The binder covers a mostly helical surface of pectinesterase. An acidic patch lies on one side, small side chains such as serine, threonine and alanine run through the middle, and on the other side a loop phenylalanine and a helical leucine offer a hydrophobic patch. The binder is a 79-residue minibinder that lays two helices on this surface.

Target sequence: METSFLGLALAATLILQFSTPINSSFSATTSLPSRNTYIEYIKTSCYNSTFYPKLCYHTLVIYASTIKTSPKLLAKTALNVSLINTNSASRLMIRVSKIPGLEPRVVAATLDCLEEVGDSVYELQRSMEEIGHAGGSDFSKAMSDVETWVSAALTDDDTCLDGFAEEVVNKKVTAIVKRHIQRIARLTSNALALVNRYASTQANLP

Starting binder sequence: MSLKMLKKLLAKGIKFAKKVIEMHREHRHHHGHEHNHPLDAFIQFAKRVVELFLPYDIDYLTPEEIEELRELLEALRAM

Structure prediction before any mutation:
């Protein structure tokens, strides 16, 4: 008689265990990230970690489904956005260098900036290669190298921008160049900040 | 990495660290001791950059480069 009650108790326990995991899965599914959660992750990351949070958000939010809530994919996507735009700026500088009749100072600044932006492209390519290997046994070294490449790229962009800051002639050309170089400098600054954030999340793990 | 590439990265690292110090001074002037999270992160990174070059490449640096790195690190650590 008592054995029958114990058997019924065990069967009820097993049923509750299966029902409980299903209910817990449903609750977890209800709390699972959605696209709105992914958008909020990008917005929070941009506004907490970058100097240009509006630019950060607007350039990255279209990748929300790819980034999800991954700090690595957020940083890598920001680097790729910087690289794409820096390549476009490099092509712009080539076209500017071919404009006839520019003042000699503007020609010199254009040639110097073409070199700086070309270096920035190279350094961003190196950072993309290196971040791809981050997550192995040598994470700290890999991320230090990534940060070094990205900060060098940012420095190149700033150097180009400084070279154009004093130009008062050929104002149309100068304004176009400054707008494009300021944009890539800001994108690269945001990428560096998100790379730093990613590097810090792993450095804090026991 | 070639010596030429190393020297190029060193020069850019110094320039970056100097920019971060200037950003901090401007922030202090306009906002006092108010925290700025991205600036704090860049300060910590700038320290790591300067520290990276001091102990491992001292045979490749001039005395002037070494002194400049030490001055930068002292300034960053005071921030």
């Amino acid at each position: 008689m008592e054995t029958s009650f114990l058997g019924l108790a065990l069967a009820a326990t097993l049923i509750l265990q299966f029902s409980t995991p299903i209910n817990s899965s449903f609750s977890a599914t209800t709390s699972l990230p959605s696209r709105n959660t992914y958008i909020e992750y990008i917005k929070t990351s941009c506004y907490n970690s970058t100097f240009y949070p509006k630019l950060c958000y607007h350039t990255l939010v279209i990748y929300a489904s790819t980034i999800k809530t991954s700090p690595k994919l957020l940083a890598k996507t920001a680097l790729n956005v910087s690289l794409i735009n820096t390549n476009s700026a490099s092509r712009l500088m080539i076209r500017v260098s071919k404009i006839p009749g520019l003042e000699p100072r503007v020609v010199a600044a254009t040639l110097d900036c073409l070199e700086e932006v070309g270096d920035s492209v190279y350094e961003l390519q190196r950072s993309m290669e290196e971040i791809g290997h981050a997550g192995g046994s040598d994470f700290s070294k890999a991320m230090s190298d990534v940060e070094t490449w990205v900060s060098a790229a940012l420095t190149d962009d700033d150097t180009c921008l400084d070279g154009f800051a004093e130009e008062v002639v050929n104002k149309k050309v100068t304004a176009i160049v400054k707008r494009h170089i300021q944009r890539i400098a800001r994108l690269t600054s945001n990428a560096l900040a998100l790379v730093n954030r990613y590097a810090s999340t792993q450095a804090n793990l026991p | 990495m070639s010596l030429k590439m190393l020297k190029k990265l060193l020069a850019k690292g110094i320039k970056f660290a100097k920019k971060v110090i200037e950003m901090h001074r401007e922030h202090r002037h306009h906002h006092g001791h108010e925290h700025n999270h991205p600036l704090d992160a860049f300060i910590q990174f700038a320290k790591r950059v300067v520290e990276l070059f001091l102990p491992y490449d001292i045979d490749y640096l001039t005395p002037e480069e070494i002194e400049e790195l030490r001055e930068l690190l002292e300034a960053l650590r005071a921030m």

All structures and effects on binding here are computed, not measured, and may be mistaken. Each mutant is made from, and compared with, the working design, meaning the best one so far.

## Lys8Tyr

Lys8, on the binder's first helix, forms a salt bridge with target Asp119. With tyrosine in its place, the mutant ranks far worse than the starting design. The prediction finds no reliable way to seat it on the target. Losing the charge, adding a bulky ring, or both could be responsible.

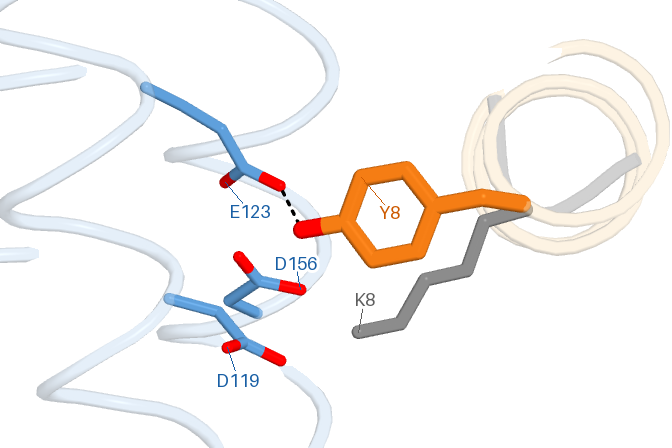
Lys8Tyr, with the old side chain in gray, the new one in orange, and target Asp119, Glu123 and Asp156 in blue. These views use one predicted model apiece and draw its polar contacts as dashes; the discussion ignores those that don't recur across predictions.

## Pro38Gly

Near the start of the binder's second helix, Pro38 rests against target Ser49, Thr50 and Phe51. The glycine mutant scores far below the working design, and its placement is uncertain. Glycine removes the contacting ring and frees the backbone, either of which might unsettle this end of the helix.

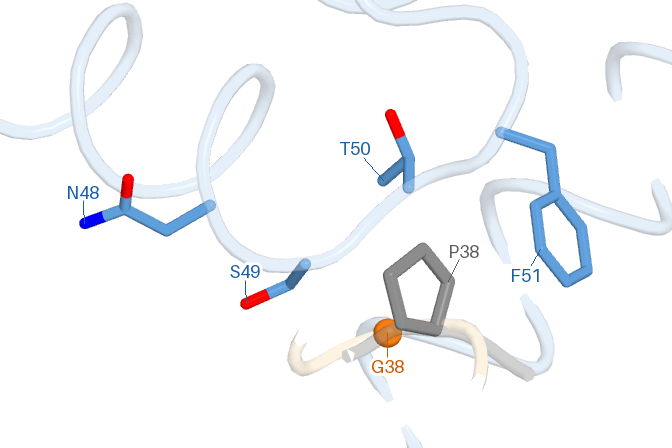
Pro38Gly beside target Asn48, Ser49, Thr50 and Phe51.

## His37Pro

Binder His37, one residue earlier, only grazes target Asn48 and Ser49. Changing it to proline comes out ahead in the prediction, and the mutation is carried forward. Pro37 just brushes Asn48, so new contacts do not explain the gain. Proline often suits the first turn of a helix and may steady the backbone here.

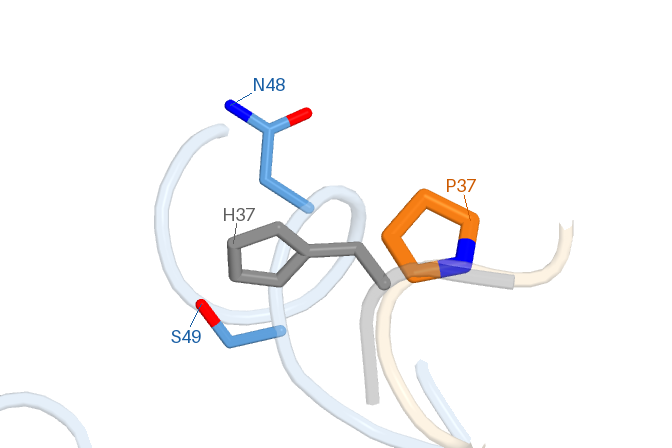
His37Pro with target Asn48 and Ser49.

## Lys12Thr

In the working design, Lys12 on the first helix forms salt bridges with target Glu123 and Asp156 and lies against Ala152, Thr155 and Asp156. The threonine mutant underperforms by a wide margin in silico.

Thr12 still touches Ala152 and Thr155, but both salt bridges go, as does the hydrogen bond from binder Lys15 to target Thr159. New contacts elsewhere, including binder Met5 on target Trp149 and a salt bridge from binder Lys8 to target Glu116, do not compensate. The acidic patch probably needs the reach and charge that threonine lacks.

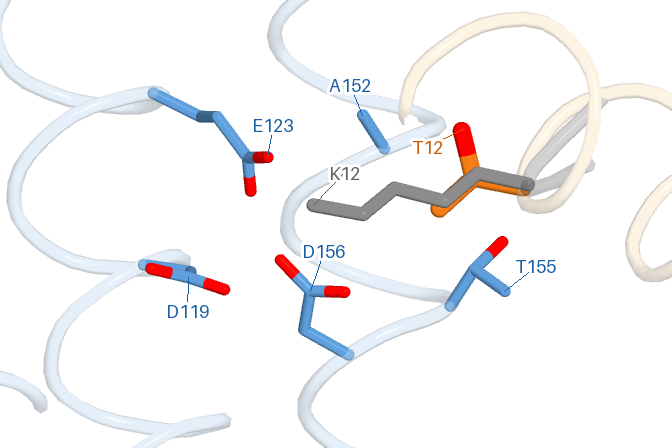
Lys12Thr among target Asp119, Glu123, Ala152, Thr155 and Asp156.

## Pro38Leu

Leucine replaces the binder proline that sits on target Ser49, Thr50 and Phe51. This mutant ranks much lower than the working design. Leu38 touches the same three residues, so the contacts do not account for the drop. Taken with the glycine result, this suggests that proline's compact shape or backbone constraint matters.

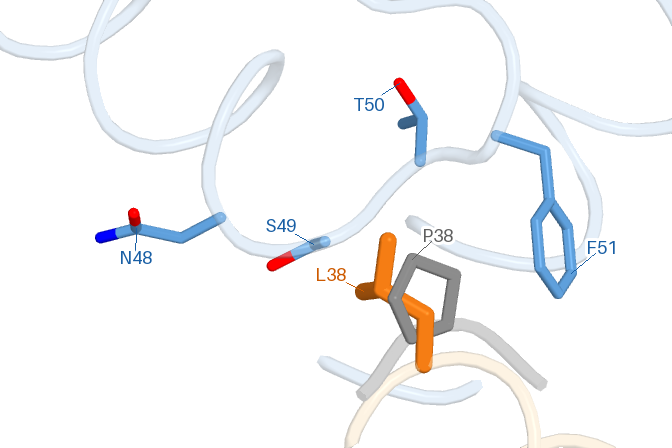
Pro38Leu against target Asn48, Ser49, Thr50 and Phe51.

## Met23Phe

Met23, late in the binder's first helix, leans on target Phe51. Exchanging it for phenylalanine leaves the mutant far behind in the prediction. Phe23 makes no lasting contact with the target. A flexible methionine can plausibly settle against Phe51 where a rigid ring cannot, even though both are hydrophobic.

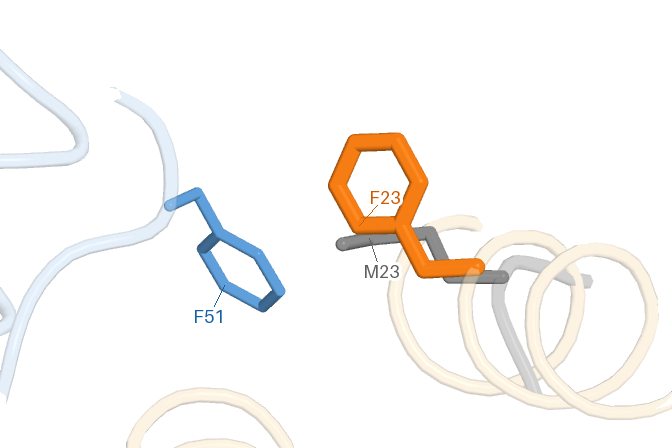
Met23Phe and target Phe51.

## Leu39Lys

Binder Leu39 meets the same target Phe51 from the second helix. With lysine here, the mutant scores far below the working design, and no dependable bound arrangement emerges. The likely cost is putting a charge into a hydrophobic cluster, where it would have to shed water.

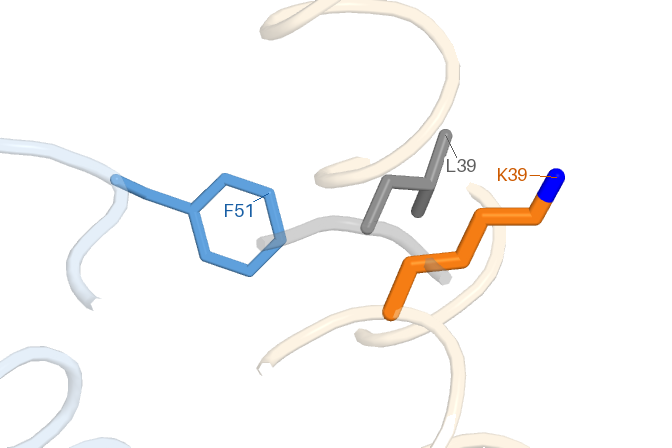
Leu39Lys next to target Phe51.

## Pro38Trp

This mutation puts tryptophan where binder Pro38 contacts target Ser49, Thr50 and Phe51. It ranks far worse, and the binder cannot be placed with confidence. The large ring may crowd the target loop, but since glycine and leucine also fare poorly, the loss of proline itself is the simpler explanation.

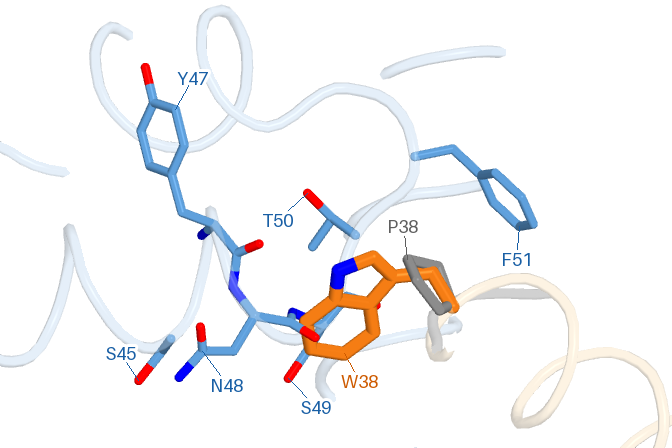
Pro38Trp laid onto the earlier design's pose, near target Tyr47, Asn48, Ser49, Thr50 and Phe51.

## Lys8Arg

Arginine takes the place of binder Lys8, the salt-bridge partner of target Asp119. The mutant ranks about level with the working design, which keeps its lysine. Arg8 forms the same salt bridge. Set beside the tyrosine result, this suggests that positive charge matters more than which long side chain supplies it.

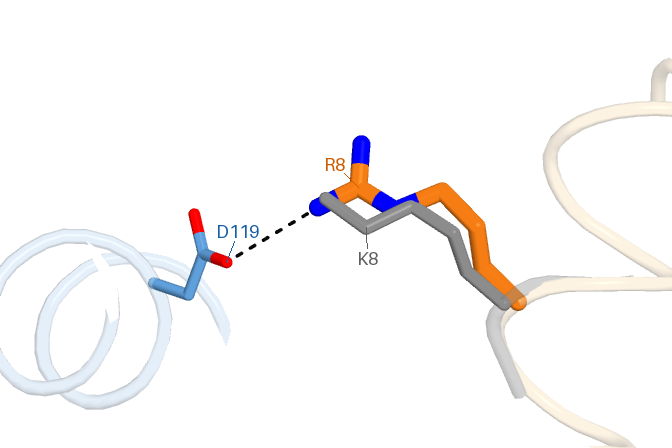
Lys8Arg with target Asp119.

## Lys19His

Lys19, on the binder's first helix, makes only glancing contact with target Asp158. The histidine mutant ranks lower. His19 touches Asp158 just as lightly, so the contacts offer no clear cause. Histidine is mostly uncharged at neutral pH, and a longer-range attraction to the acidic surface may be lost.

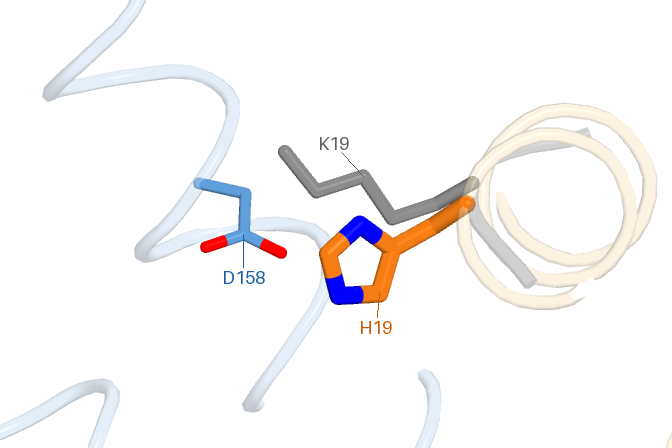
Lys19His near target Asp158.

## Arg48His

Arg48, on the binder's second helix, forms a salt bridge with target Glu147. Swapping in histidine makes no real difference in silico, and arginine stays. His48 gives up the salt bridge but lies against target Ser144 and hydrogen-bonds to it. One polar contact may offset the other, or the position may simply contribute little.

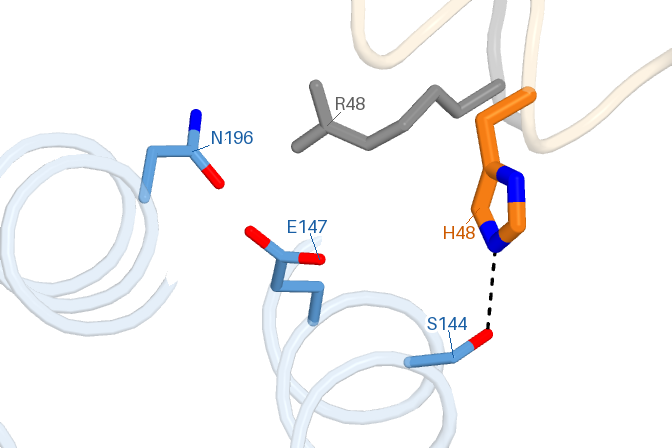
Arg48His with target Ser144, Glu147 and Asn196.

## Lys15His

Binder Lys15, on the first helix, lies along target Thr155 and hydrogen-bonds to Thr159. With histidine here, the mutant comes out behind in the prediction.

His15 keeps the Thr155 contact but hydrogen-bonds to target Asp158 instead. Binder Lys19 gains a salt bridge with Asp158, and a backbone hydrogen bond appears between binder Lys12 and Thr155. These additions apparently count for less than lysine's charge or its reach to Thr159.

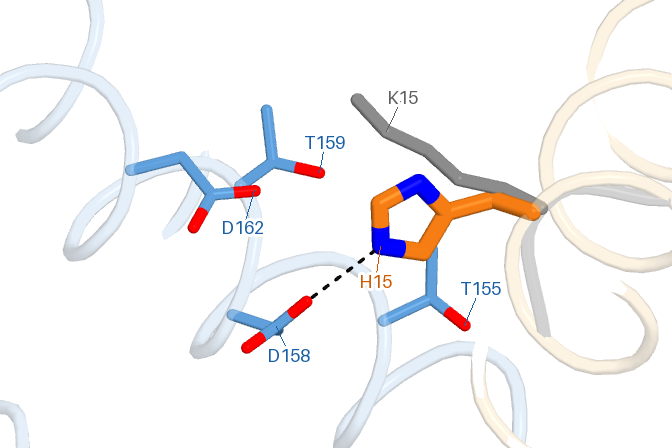
Lys15His beside target Thr155, Asp158, Thr159 and Asp162.

## Asp57Tyr

Asp57, at the far end of the binder's second helix, has no persistent contact with the target. The tyrosine mutant outperforms the working design in silico and replaces it, giving His37Pro + Asp57Tyr. Tyr57 does not engage the target either, so the effect seems indirect. Removing a negative charge may help near an acidic surface, or tyrosine may suit the binder's own fold better.

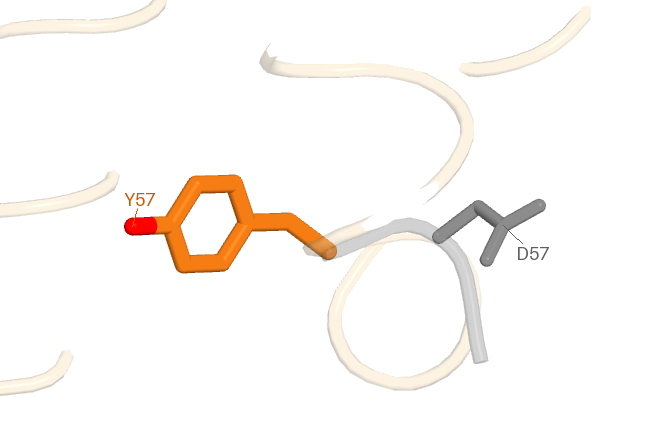
Asp57Tyr, with no target residue close enough to draw.

## Phe42Ser

From the binder's second helix, Phe42 presses on target Phe51, Leu192 and Ala193. Serine in its place ranks far lower. Ser42 retains only a faint contact with Phe51. The aromatic ring spans the target's loop and helix, and a small polar residue probably leaves that hydrophobic patch poorly covered.

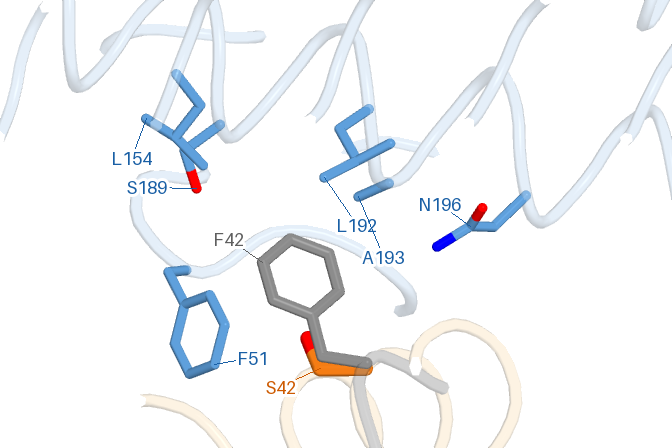
Phe42Ser among target Phe51, Leu154, Ser189, Leu192, Ala193 and Asn196.

## Pro55Glu

Binder Pro55 sits late in the second helix without any consistent target contact. The glutamate mutant scores about the same as the working design and is not kept.

Glu55 also stays off the target. Elsewhere, binder Met5 picks up target Tyr122, binder Ala41 picks up target Asn196, and binder Phe42 trades target Ala193 for Leu154. Contacts can evidently shift far from a mutation without moving the ranking.

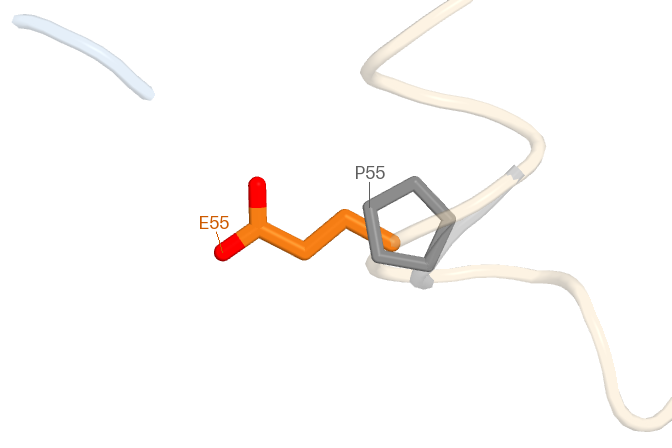
Pro55Glu, with the old binder laid onto the new pose and no target residue near enough to draw.

## Phe16Ser

Phe16, on the binder's first helix, covers target Ser151 and Leu192. Reducing it to serine puts the mutant far behind in the prediction, with no trustworthy placement on the target. As at position 42, a large nonpolar side chain is probably needed to fill the space beside Leu192, and it may also support the binder's own helix packing.

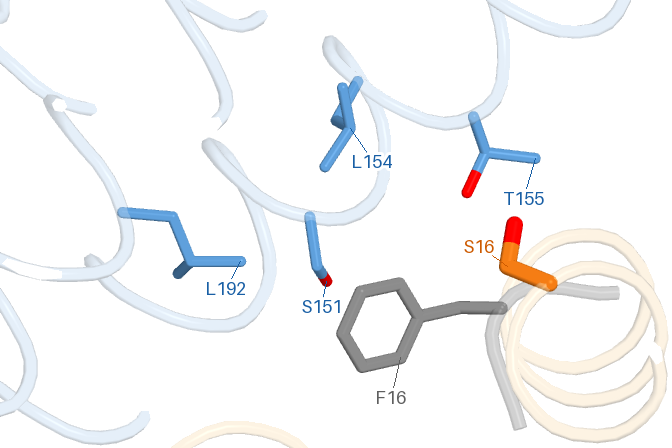
Phe16Ser laid onto the earlier design's pose, with target Ser151, Leu154, Thr155 and Leu192.

## Phe45Ile

Phe45, in the middle of the binder's second helix, lies against target Glu147 and Ser151. The isoleucine mutant ranks far better and becomes the working design.

Ile45 keeps Glu147, leaves Ser151, and reaches target Leu192 and Asn196. Binder Phe42 adds target Leu154 and Ser189, and binder Met5 meets target Tyr122, while binder Pro38 loses target Ser49. The smaller, branched side chain may let the helix sit more snugly on the hydrophobic patch. The Tyr122 and Leu154 contacts also appear with Pro55Glu, to no benefit, so they are unlikely to explain the gain alone.

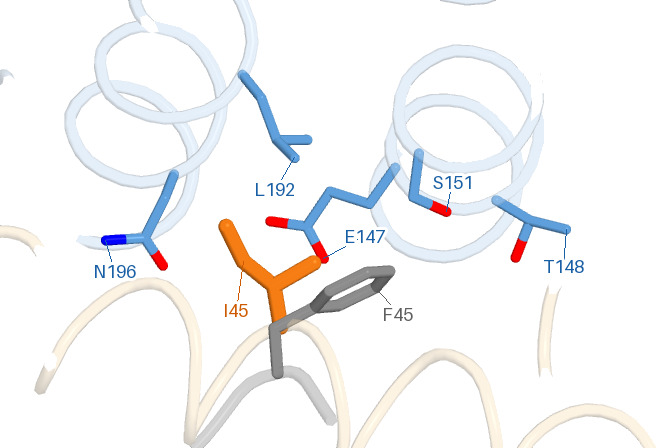
Phe45Ile with target Glu147, Thr148, Ser151, Leu192 and Asn196.

## The final design

The best design overall is His37Pro + Phe45Ile + Asp57Tyr. It ranks far better than the start, and its interface is predicted with confidence.

Final binder sequence: MSLKMLKKLLAKGIKFAKKVIEMHREHRHHHGHEHNPPLDAFIQIAKRVVELFLPYYIDYLTPEEIEELRELLEALRAM

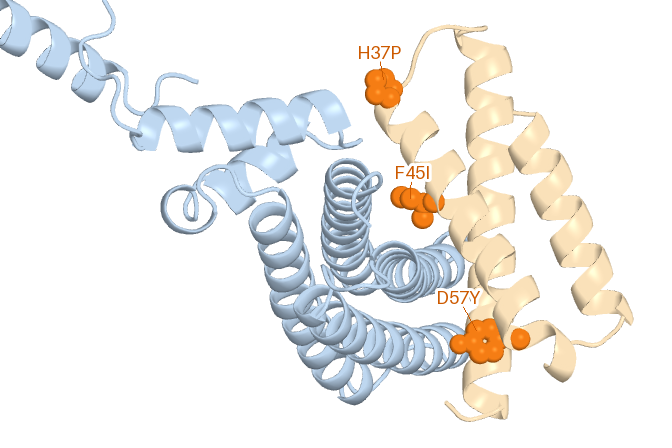
The whole final complex, with the target in pale blue, the binder in pale orange, and the side chains that differ from the start as orange spheres.

## What this target wants

Along the binder's first helix, the predictions favor long, positive side chains. In the final design, Lys12 pairs with target Asp119, Glu123 and Asp156, and position 8 can serve Asp119 with either lysine or arginine. Lysine is also preferred over histidine at positions 15 and 19.

Around target Phe51 and Leu192, they favor hydrophobic side chains of particular shapes: binder Phe16, Met23, Pro38, Leu39, Phe42 and Ile45. Larger is not always better, since phenylalanine ranks far below methionine at 23 and isoleucine at 45. Binder Val49, Leu52 and Phe53 extend the interface over target Thr148, though no mutant tests them.

At the margins, binder Pro37 and Tyr57 are favored despite little or no target contact, while histidine at 48 and glutamate at 55 are tolerated. The predictions argue most strongly against removing the charge at binder positions 8 or 12, replacing Pro38, and putting small polar or charged residues into the hydrophobic cluster.